Client: An arginine sits in a loop of my target, a DUF397 domain-containing protein from Actinomycetes. How does my antibody Fv meet it and the surrounding surface?

Target: MAPTATPRSVFTDWFRSTRSNNGNQCVEVRFDGDAVLIRDSKYRRDPAHRPADEPIITVTAREWSAFLDALRTAHRSPGALTASTAADGHTTLRHGTTVLRYTPPEWDAFLLGVHDGEFDRTALTV

Starting antibody: VH: QVQLVQSGAEVKKPGASVKVSCKAFGYTFTDDYIHWVRQAPGQGLEWVGWIDPENGGANYAQKFQGRVTMTRDTSISTAYMELSRLRSDDTAVYYCARSEDYNSPFDIWGQGTMVTVSS VL: DIQMTQSPSSVSASVGDRVTIACRASESVVKLLNWYQQRPGKAPQLLIYAASYLHSGVPSRFSGSGSGTDFTLTINSLQPEDFATYYCQQGFSYRRTFGGGTKLEIK

Predicted complex (target, then binder):
């Protein structure tokens, strides 16, 4: 299927970079139509955590594309989805009041995937 | 005009400490990272660490852990690097430099501060 | 930390020559690789970022290429003002590292 001529909707299950060595410690992403959802696989490892309380960042495909471009060119994100690094090397991914925190290995694997195009959507938006 | 202006040259004895300042002009100091880089005479560039002026968090190269402290005073847009227990091989020019994000290039550099450590 | 190796350590060339400088990382830094120019007695200045993007005001005779672990800085039609030392730097890790530098001398 070549979706280049039609409005696109992209739907996936949760996935992570092929560079991640641990599915329980990774940045996970899901495409859901025009939305992109981001979560922390570590959240679900704690049996005390309630699924209804899981922090999930939701952005538009446009916001996601701009964020990925900023990461690839080492620029600050132009939109509301931002990443920053704490003194201990953890990356905080923020959108509004929703915060996800990743260890250096988790974030490094994500960045490798970003530069390999693994998190790019496959269709154009209008 | 965006620039970083550093404090003047220092001469120190072994075992002492030095504190170099780096004052920012022409941009919002708390928006960007400040890195410190040193260069011994005739040698290459060596990264010392960074500070996030927004919250004061800092990360140091392993070589300098336990001897370097980076701080800032946001009221005067100034970053500081203090190096303790100085020895002769700490003699170098110390630069501050700005990056937009922790992984961004260093697009603005201070003029450098010569620190000489001699008996 | 990621080790950065530059080669050659020095090079002599004539005005008008094409010069290439290599930089190798000990592990992938994707395209997050910067080049700085340092003229004698001066602070370094940003030349190229993200492997291939020229910083504002940098002449088009400079270009960068590479991805992963192997990177190249190229100066086409070398000019007298290009006498300087060039440093690569990886920006992939939250801890930066520089290459050892390449001193370019113009005959």
């Amino acid at each position: 299927m070549a979706p280049t001529a039609t409005p696109r909707s992209v739907f996936t299950d949760w996935f992570r970079s092929t560079r991640s060595n641990n599915g329980n410690q990774c940045v996970e992403v899901r495409f859901d139509g025009d939305a992109v959802l981001i979560r922390d696989s570590k959240y679900r490892r704690d049996p005390a955590h309630r699924p209804a309380d899981e922090p999930i960042i939701t952005v538009t495909a446009r916001e996601w594309s701009a964020f990925l471009d900023a990461l690839r060119t080492a620029h600050r994100s132009p939109g509301a989805l931002t990443a920053s690094t704490a003194a201990d090397g953890h990356t905080t991914l923020r959108h509004g009041t929703t915060v996800l925190r990743y260890t250096p290995p988790e974030w490094d694997a994500f960045l490798l995937g970003v530069h390999d195009g693994e998190f790019d959507r496959t269709a154009l938006t209008v | 005009q965006v620039q970083l202006v550093q404090s003047g040259a220092e001469v120190k004895k072994p075992g002492a400490s030095v504190k170099v300042s780096c004052k920012a002009f022409g941009y919002t100091f708390t928006d960007d990272y400040i890195h410190w880089v040193r260069q011994a005479p005739g040698q290459g560039l060596e990264w010392v660490g960074w500070i996030d002026p927004e919250n004061g968090g800092a990360n140091y190269a392993q070589k300098f852990q336990g001897r370097v402290t980076m701080t800032r005073d946001t009221s005067i847009s100034t970053a500081y690097m203090e190096l303790s227990r100085l020895r002769s091989d700490d003699t170098a020019v110390y630069y501050c430099a700005r990056s937009e994000d922790y992984n961004s290039p260093f697009d603005i550099w201070g003029q450098g501060t010569m620190v000489t450590v001699s008996s | 930390d990621i080790q950065m190796t530059q080669s050659p350590s020095s090079v002599s060339a004539s005005v008008g020559d094409r010069v290439t400088i290599a930089c190798r990382a000990s592990e992938s830094v994707v395209k997050l690789l910067n080049w700085y120019q340092q003229r004698p007695g001066k602070a370094p200045q940003l030349l190229i970022y993200a492997a291939s993007y020229l910083h504002s005001g940098v002449p088009s005779r400079f270009s960068g290429s590479g991805s992963g672990t192997d990177f190249t800085l190229t100066i086409n039609s070398l000019q007298p003002e290009d006498f300087a030392t060039y440093y690569c730097q990886q920006g992939f890790s939250y801890r930066r590292t520089f290459g050892g530098g390449t001193k370019l001398e113009i005959k």

Consultant: All structures and binding effects here are computed predictions, not laboratory measurements. H: and L: mark the heavy and light chains, each numbered sequentially; target residues have no prefix.

Your arginine, Arg76, forms salt bridges with H:Asp32 and H:Glu100. Nearby, H:Ser104 hydrogen-bonds to the Ala74 backbone and L:Tyr49 lies against His75. H:Tyr33, H:Trp50 and H:Asn59 engage the stretch from Thr85 to Ala87, while L:Val30, L:Leu32, L:Phe92 and L:Tyr94 cover the helical surface from Pro104 to His115.

Client: What does H:Asp101→Val/L:Tyr53→Arg do?

Consultant: Predicted binding is improved, making this variant the incumbent, the design that subsequent mutations build on. In CDR-H3, valine rests against Arg76, which aspartate only grazes, and H:Glu100 gains contact with His75. L:Arg53 meets Thr73 as tyrosine does, though L:Ala50 loses that contact. With two acids already on Arg76, nonpolar packing may be more useful than another charge.

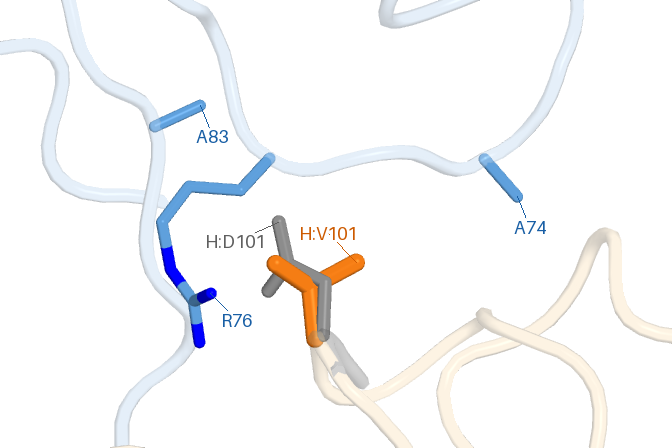
H:Asp101→Val is shown near Ala74, Arg76 and Ala83, with the old side chain gray, the new one orange and target residues blue. Here and below, any dashes link polar atoms that lie close in one sampled model; only those that persist from model to model count as bonds in the text.

Client: How about H:Asp32→Tyr/H:Asn103→Gln?

Consultant: Computed binding goes down. Tyrosine gives up the salt bridge from CDR-H1 to Arg76 for a faint contact, while H:Gln103 merely brushes Ala74 and Leu111. The missing charge pair is the likelier cause, and the incumbent stays.

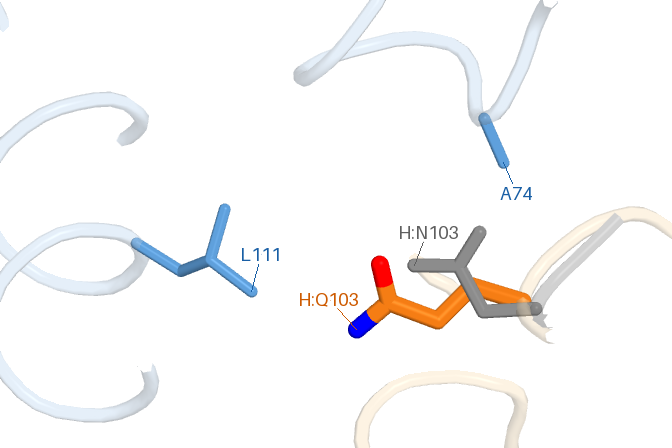
H:Asn103→Gln appears beside Ala74 and Leu111.

Client: And H:Asp52→Asn/H:Tyr102→Ile?

Consultant: The pair is predicted to be advantageous, and both mutations are carried forward. Neither residue at H:52 in CDR-H2 touches the target consistently, and isoleucine leans on Thr85 just as tyrosine does. The contacts do not explain the gain.

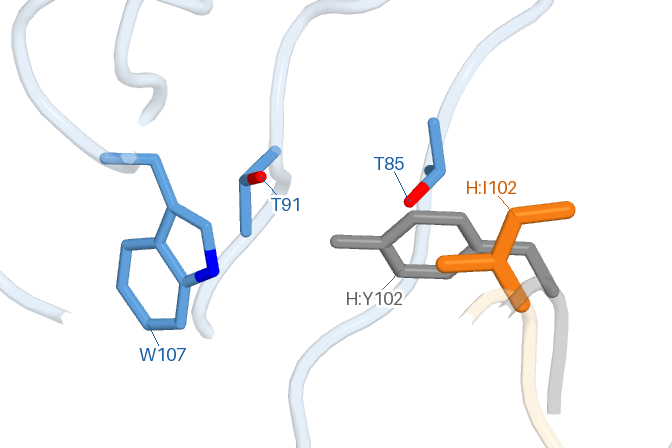
H:Tyr102→Ile is drawn with Thr85, Thr91 and Trp107.

Client: What happens with H:Ala58→Val/H:Glu100→Trp?

Consultant: Predicted binding is greatly reduced, and no reliable pose emerges. In the incumbent, H:Ala58 only skims Ala87, but H:Glu100 packs against and hydrogen-bonds to both His75 and Arg76, besides making its salt bridge. A bulky, neutral indole probably cannot sustain that network.

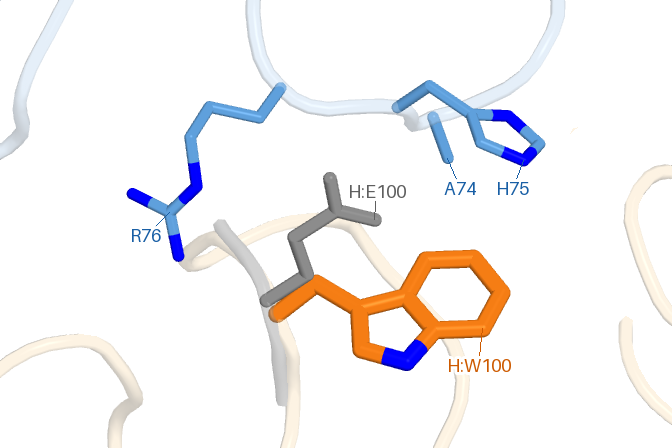
H:Glu100→Trp is shown by Ala74, His75 and Arg76.

Client: What about H:Ala58→Val/H:Glu100→Lys?

Consultant: This is predicted to be severely damaging, again without a trustworthy pose. Lysine puts a positive charge where glutamate pairs with Arg76, so repulsion is plausible. Both this variant and the previous one carry H:Val58, however, so neither isolates the glutamate.

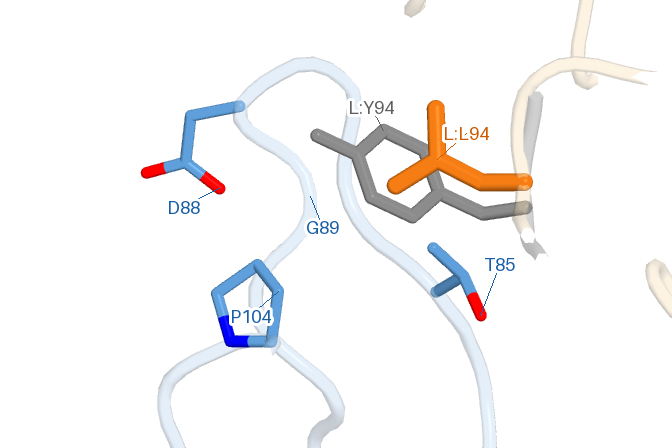
H:Glu100→Lys is shown by Ala74, His75 and Arg76.

Client: How does H:Asp31→Pro/L:Tyr94→Leu fare?

Consultant: The modelled interface deteriorates sharply. H:Pro31 keeps the backbone hydrogen bond to Arg76. In CDR-L3, tyrosine spans Thr85, Gly89 and Pro104, whereas leucine retains only Gly89, and H:Trp50 also loses Ala86. This suggests that the patch needs an aromatic ring's reach, although proline could impose a cost of its own.

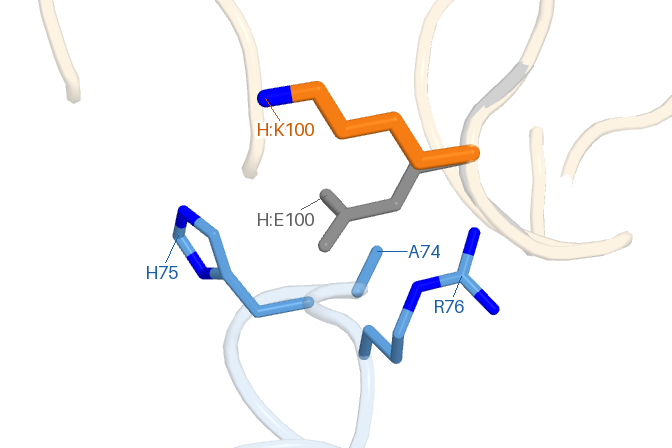
L:Tyr94→Leu appears with Thr85, Asp88, Gly89 and Pro104.

Client: What follows from L:Tyr49→Arg/L:Phe92→Asn?

Consultant: Computed binding drops steeply, and the antibody cannot be placed with confidence. In the incumbent, the framework tyrosine lies against His75 and the CDR-L3 phenylalanine covers Asp108, Leu111 and Leu112. Polar replacements probably sacrifice that packing, with asparagine a particularly poor match for two leucines.

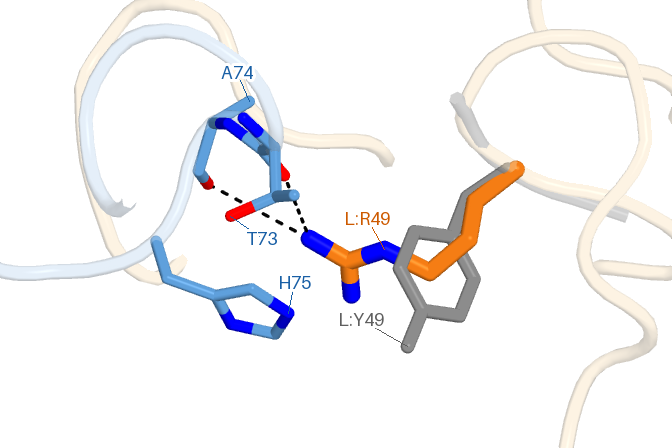
L:Tyr49→Arg is drawn next to Thr73, Ala74 and His75.

Client: And H:Ile102→Phe/L:Arg53→Tyr?

Consultant: That is expected to reduce affinity greatly, leaving no dependable pose. The incumbent's residues contact Thr85 and Thr73, respectively. The starting design accommodates aromatic rings at both positions, so bulk alone is an unconvincing explanation, and the cause remains unclear.

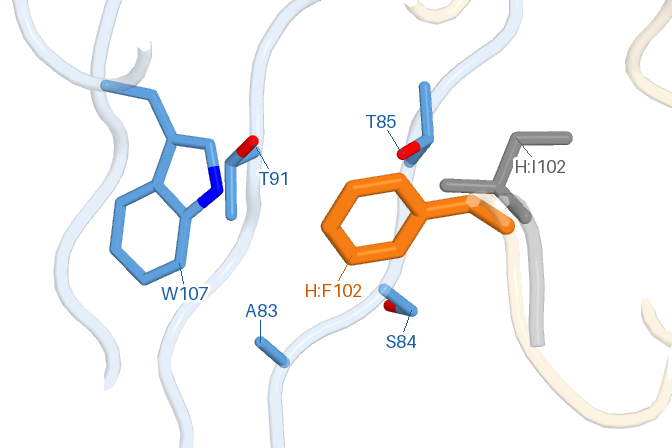
H:Ile102→Phe is shown among Ala83, Ser84, Thr85, Thr91 and Trp107.

Client: What of H:Val101→Asp/H:Ile102→Tyr, restoring two starting residues?

Consultant: Predicted binding is reduced. Tyrosine hydrogen-bonds to Trp107, and the light chain regains some packing on Thr73 and Ala74. But aspartate gives up valine's close fit against His75 and Arg76, and H:Glu100 loses its His75 packing and its bond to the Arg76 backbone. Contacts on this loop appear to outweigh those recovered.

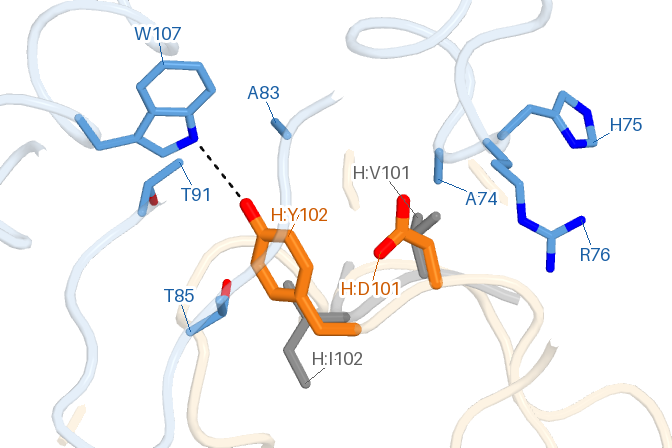
H:Val101→Asp/H:Ile102→Tyr appears with target residues including His75, Arg76, Thr85 and Trp107.

Client: How does H:Pro105→Ile/L:Lys31→Glu compare?

Consultant: It is predicted to be damaging. L:Glu31 turns a marginal contact with His115 into a hydrogen bond, but isoleucine loses proline's light touch on Ala74. The hydrogen bonds from H:Glu100 to His75 and H:Ser104 to Ala74 also disappear. Proline's rigidity may help hold CDR-H3 in shape.

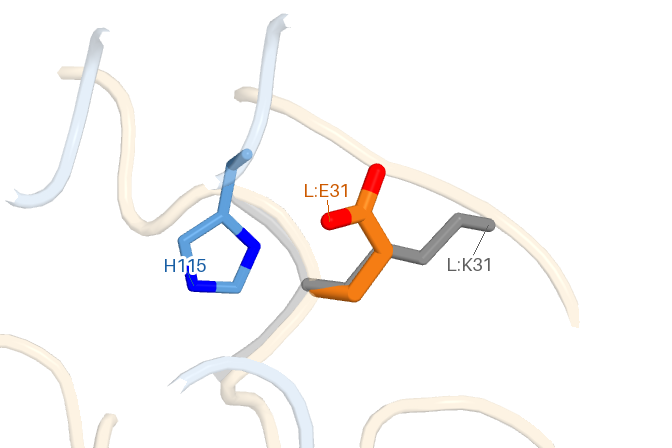
L:Lys31→Glu is drawn beside His115.

Client: What comes of H:Glu100→Tyr/L:Lys31→Tyr?

Consultant: Computed binding falls far below the incumbent's, with no credible pose. L:Lys31 hardly reaches His115, so losing the glutamate's bonds to His75 and Arg76 is the stronger suspect. H:Val58 is absent this time, which strengthens the case for the glutamate.

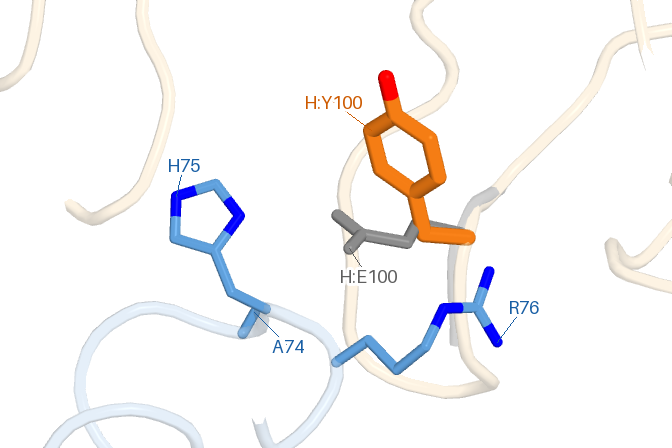
H:Glu100→Tyr is laid onto the incumbent's pose near Ala74, His75 and Arg76.

Client: What about H:Asn103→His/L:Arg96→Ala?

Consultant: The modelled interface improves, and this variant becomes the incumbent. Asparagine grazes only Ala74, while histidine also brushes Thr85, Trp107 and Leu111. Neither residue at L:96 makes a lasting target contact. The ring may fill space better, or removing arginine may ease crowding between the antibody's loops, but such faint contacts cannot settle it.

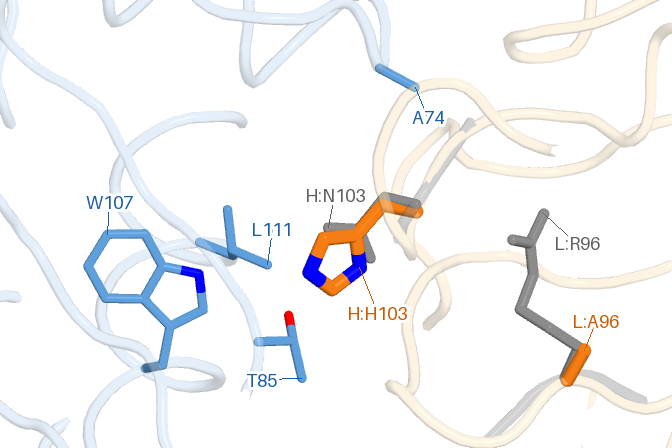
H:Asn103→His/L:Arg96→Ala is shown with Ala74, Thr85, Trp107 and Leu111.

Client: And H:Ser104→Gln/L:Phe92→Gly?

Consultant: Predicted binding is much reduced. Glutamine loses serine's hydrogen bond to Ala74, and glycine has no side chain to cover Asp108, Leu111 and Leu112. The antibody shifts: H:Asp31 gains a salt bridge to Arg76 and H:Tyr33 settles against Thr85, but H:Trp50 releases Ala86 and Ala87, and H:Asn59 loses its bond to Ala87. Removing two anchors together probably unseats it.

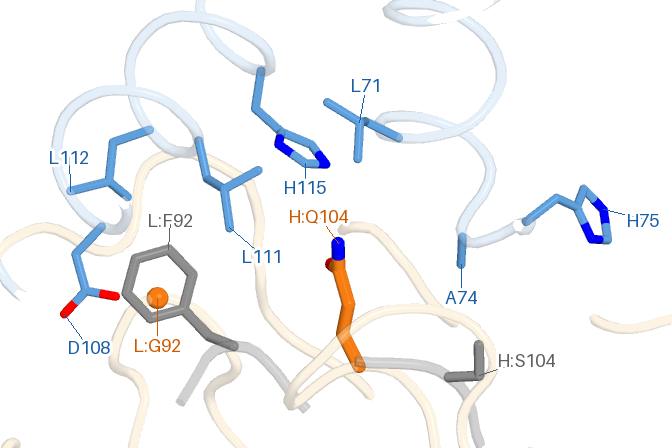
H:Ser104→Gln/L:Phe92→Gly appears with target residues including Ala74, Asp108, Leu111 and Leu112.

Client: What does H:Val101→Ile/L:Tyr94→Phe do?

Consultant: It is predicted to be tolerated, with binding about unchanged, so the incumbent stays. Isoleucine extends the packing from Arg76 to Ala74 and His75, while phenylalanine keeps tyrosine's contacts with Gly89 and Pro104. The ring at L:94 seems to matter more than its hydroxyl.

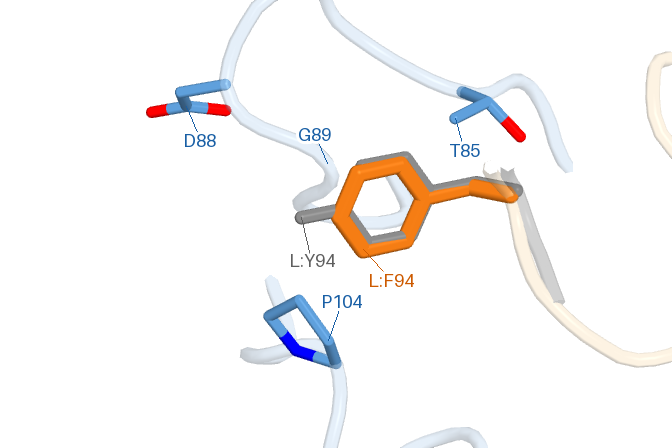
L:Tyr94→Phe is drawn with Thr85, Asp88, Gly89 and Pro104.

Client: How about H:Asn59→Tyr/H:Ile102→His?

Consultant: The pair is expected to reduce affinity substantially, and its placement is uncertain. It replaces both the amide that bonds to the Ala87 backbone and the nonpolar side chain against Thr85. Either loss could be responsible.

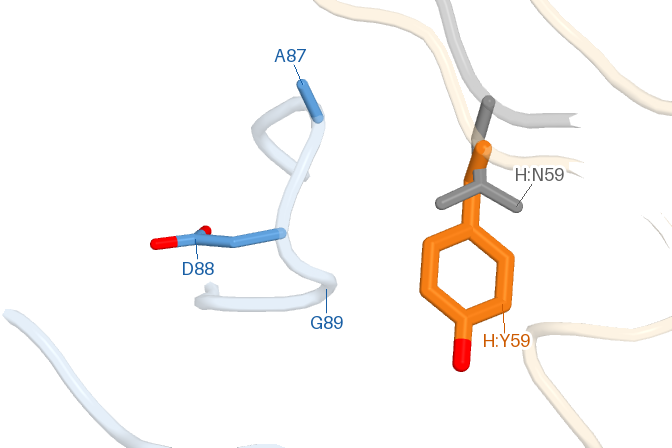
H:Asn59→Tyr is shown near Ala87, Asp88 and Gly89.

Client: What happens with H:Gly57→Tyr/H:Ser104→Thr?

Consultant: Computed binding goes down sharply. Tyrosine packs against Ala86 and Ala87, where glycine offers almost nothing. Threonine trades serine's bond to the Ala74 backbone for packing against Ala74 and His75, and H:Glu100 loses its His75 contacts and Arg76 salt bridge. The extra methyl may crowd the loop, though the new tyrosine could also disturb the fit.

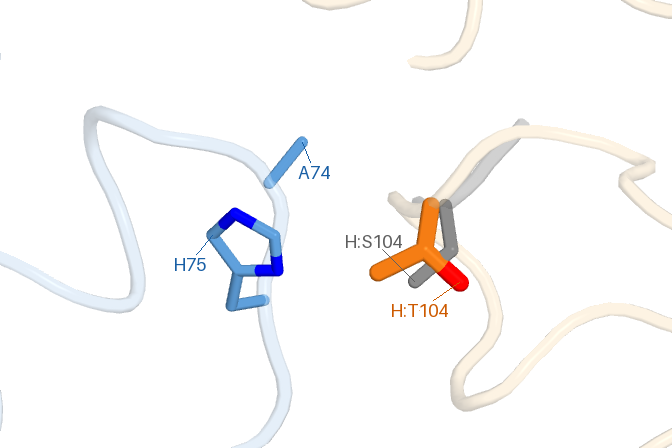
H:Ser104→Thr appears beside Ala74 and His75.

Client: And H:Pro105→Phe/L:Val30→Gln?

Consultant: The modelled interface deteriorates. Phenylalanine presses on Ala74 and His75, beyond proline's slight contact, and H:His103 gains packing on Trp107. Glutamine keeps valine's contacts with Leu112 and His115, adding hydrogen bonds to Asp116 and the Leu112 backbone. Yet H:Glu100 loses its His75 packing and its salt bridge, which apparently costs more than the additions repay.

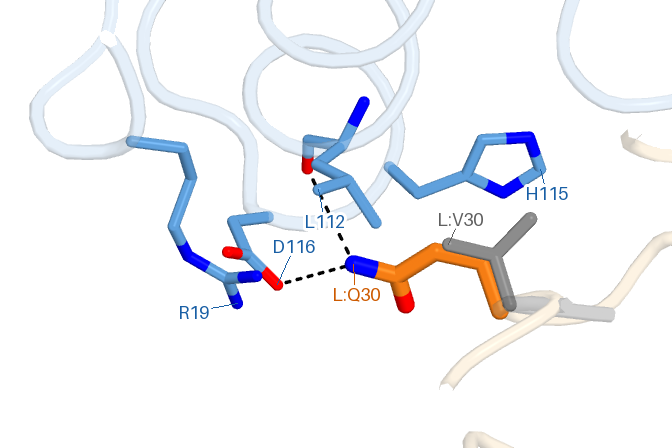
L:Val30→Gln is drawn with Arg19, Leu112, His115 and Asp116.

Client: Which design comes out best overall?

Consultant: The incumbent carrying H:Asp52→Asn/H:Asp101→Val/H:Tyr102→Ile/H:Asn103→His/L:Tyr53→Arg/L:Arg96→Ala. Its predicted binding is far better than the starting design's, and its interface is modelled with confidence.

Final antibody: VH: QVQLVQSGAEVKKPGASVKVSCKAFGYTFTDDYIHWVRQAPGQGLEWVGWINPENGGANYAQKFQGRVTMTRDTSISTAYMELSRLRSDDTAVYYCARSEVIHSPFDIWGQGTMVTVSS VL: DIQMTQSPSSVSASVGDRVTIACRASESVVKLLNWYQQRPGKAPQLLIYAASRLHSGVPSRFSGSGSGTDFTLTINSLQPEDFATYYCQQGFSYRATFGGGTKLEIK

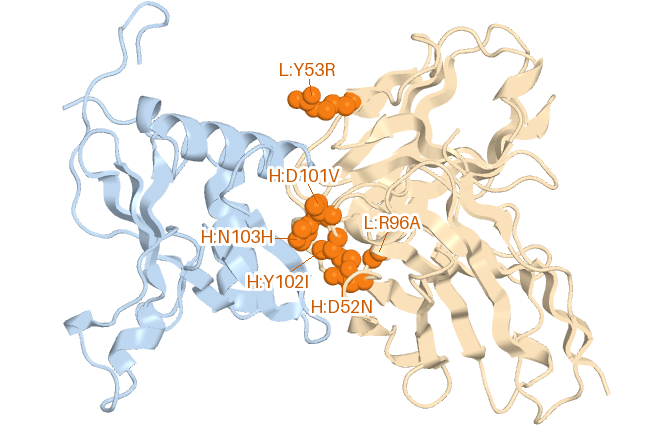
The whole final complex shows the target in pale blue, the antibody in pale orange and side chains that differ from the start as orange spheres.

Client: So what does this target want from a binder?

Consultant: The predictions favor acids at H:32 and H:100 around Arg76, supported by valine or isoleucine at H:101, a small serine at H:104 bonding to the Ala74 backbone, and proline at H:105. Along Thr85 to Ala87, the favored design keeps hydrogen bonds from H:Tyr33 and H:Asn59 and packing from H:Trp50 and H:Ile102. Aromatic rings suit L:92 over the helical leucines, L:94 by Pro104 and L:49 against His75.

The predictions disfavor replacing those acids, removing those rings, or enlarging H:104 and H:105. Since the mutations come in pairs, each single-position preference is an inference. The recurring pattern is that extra contacts elsewhere do not improve computed binding when H:Glu100 loosens its hold on His75 and Arg76.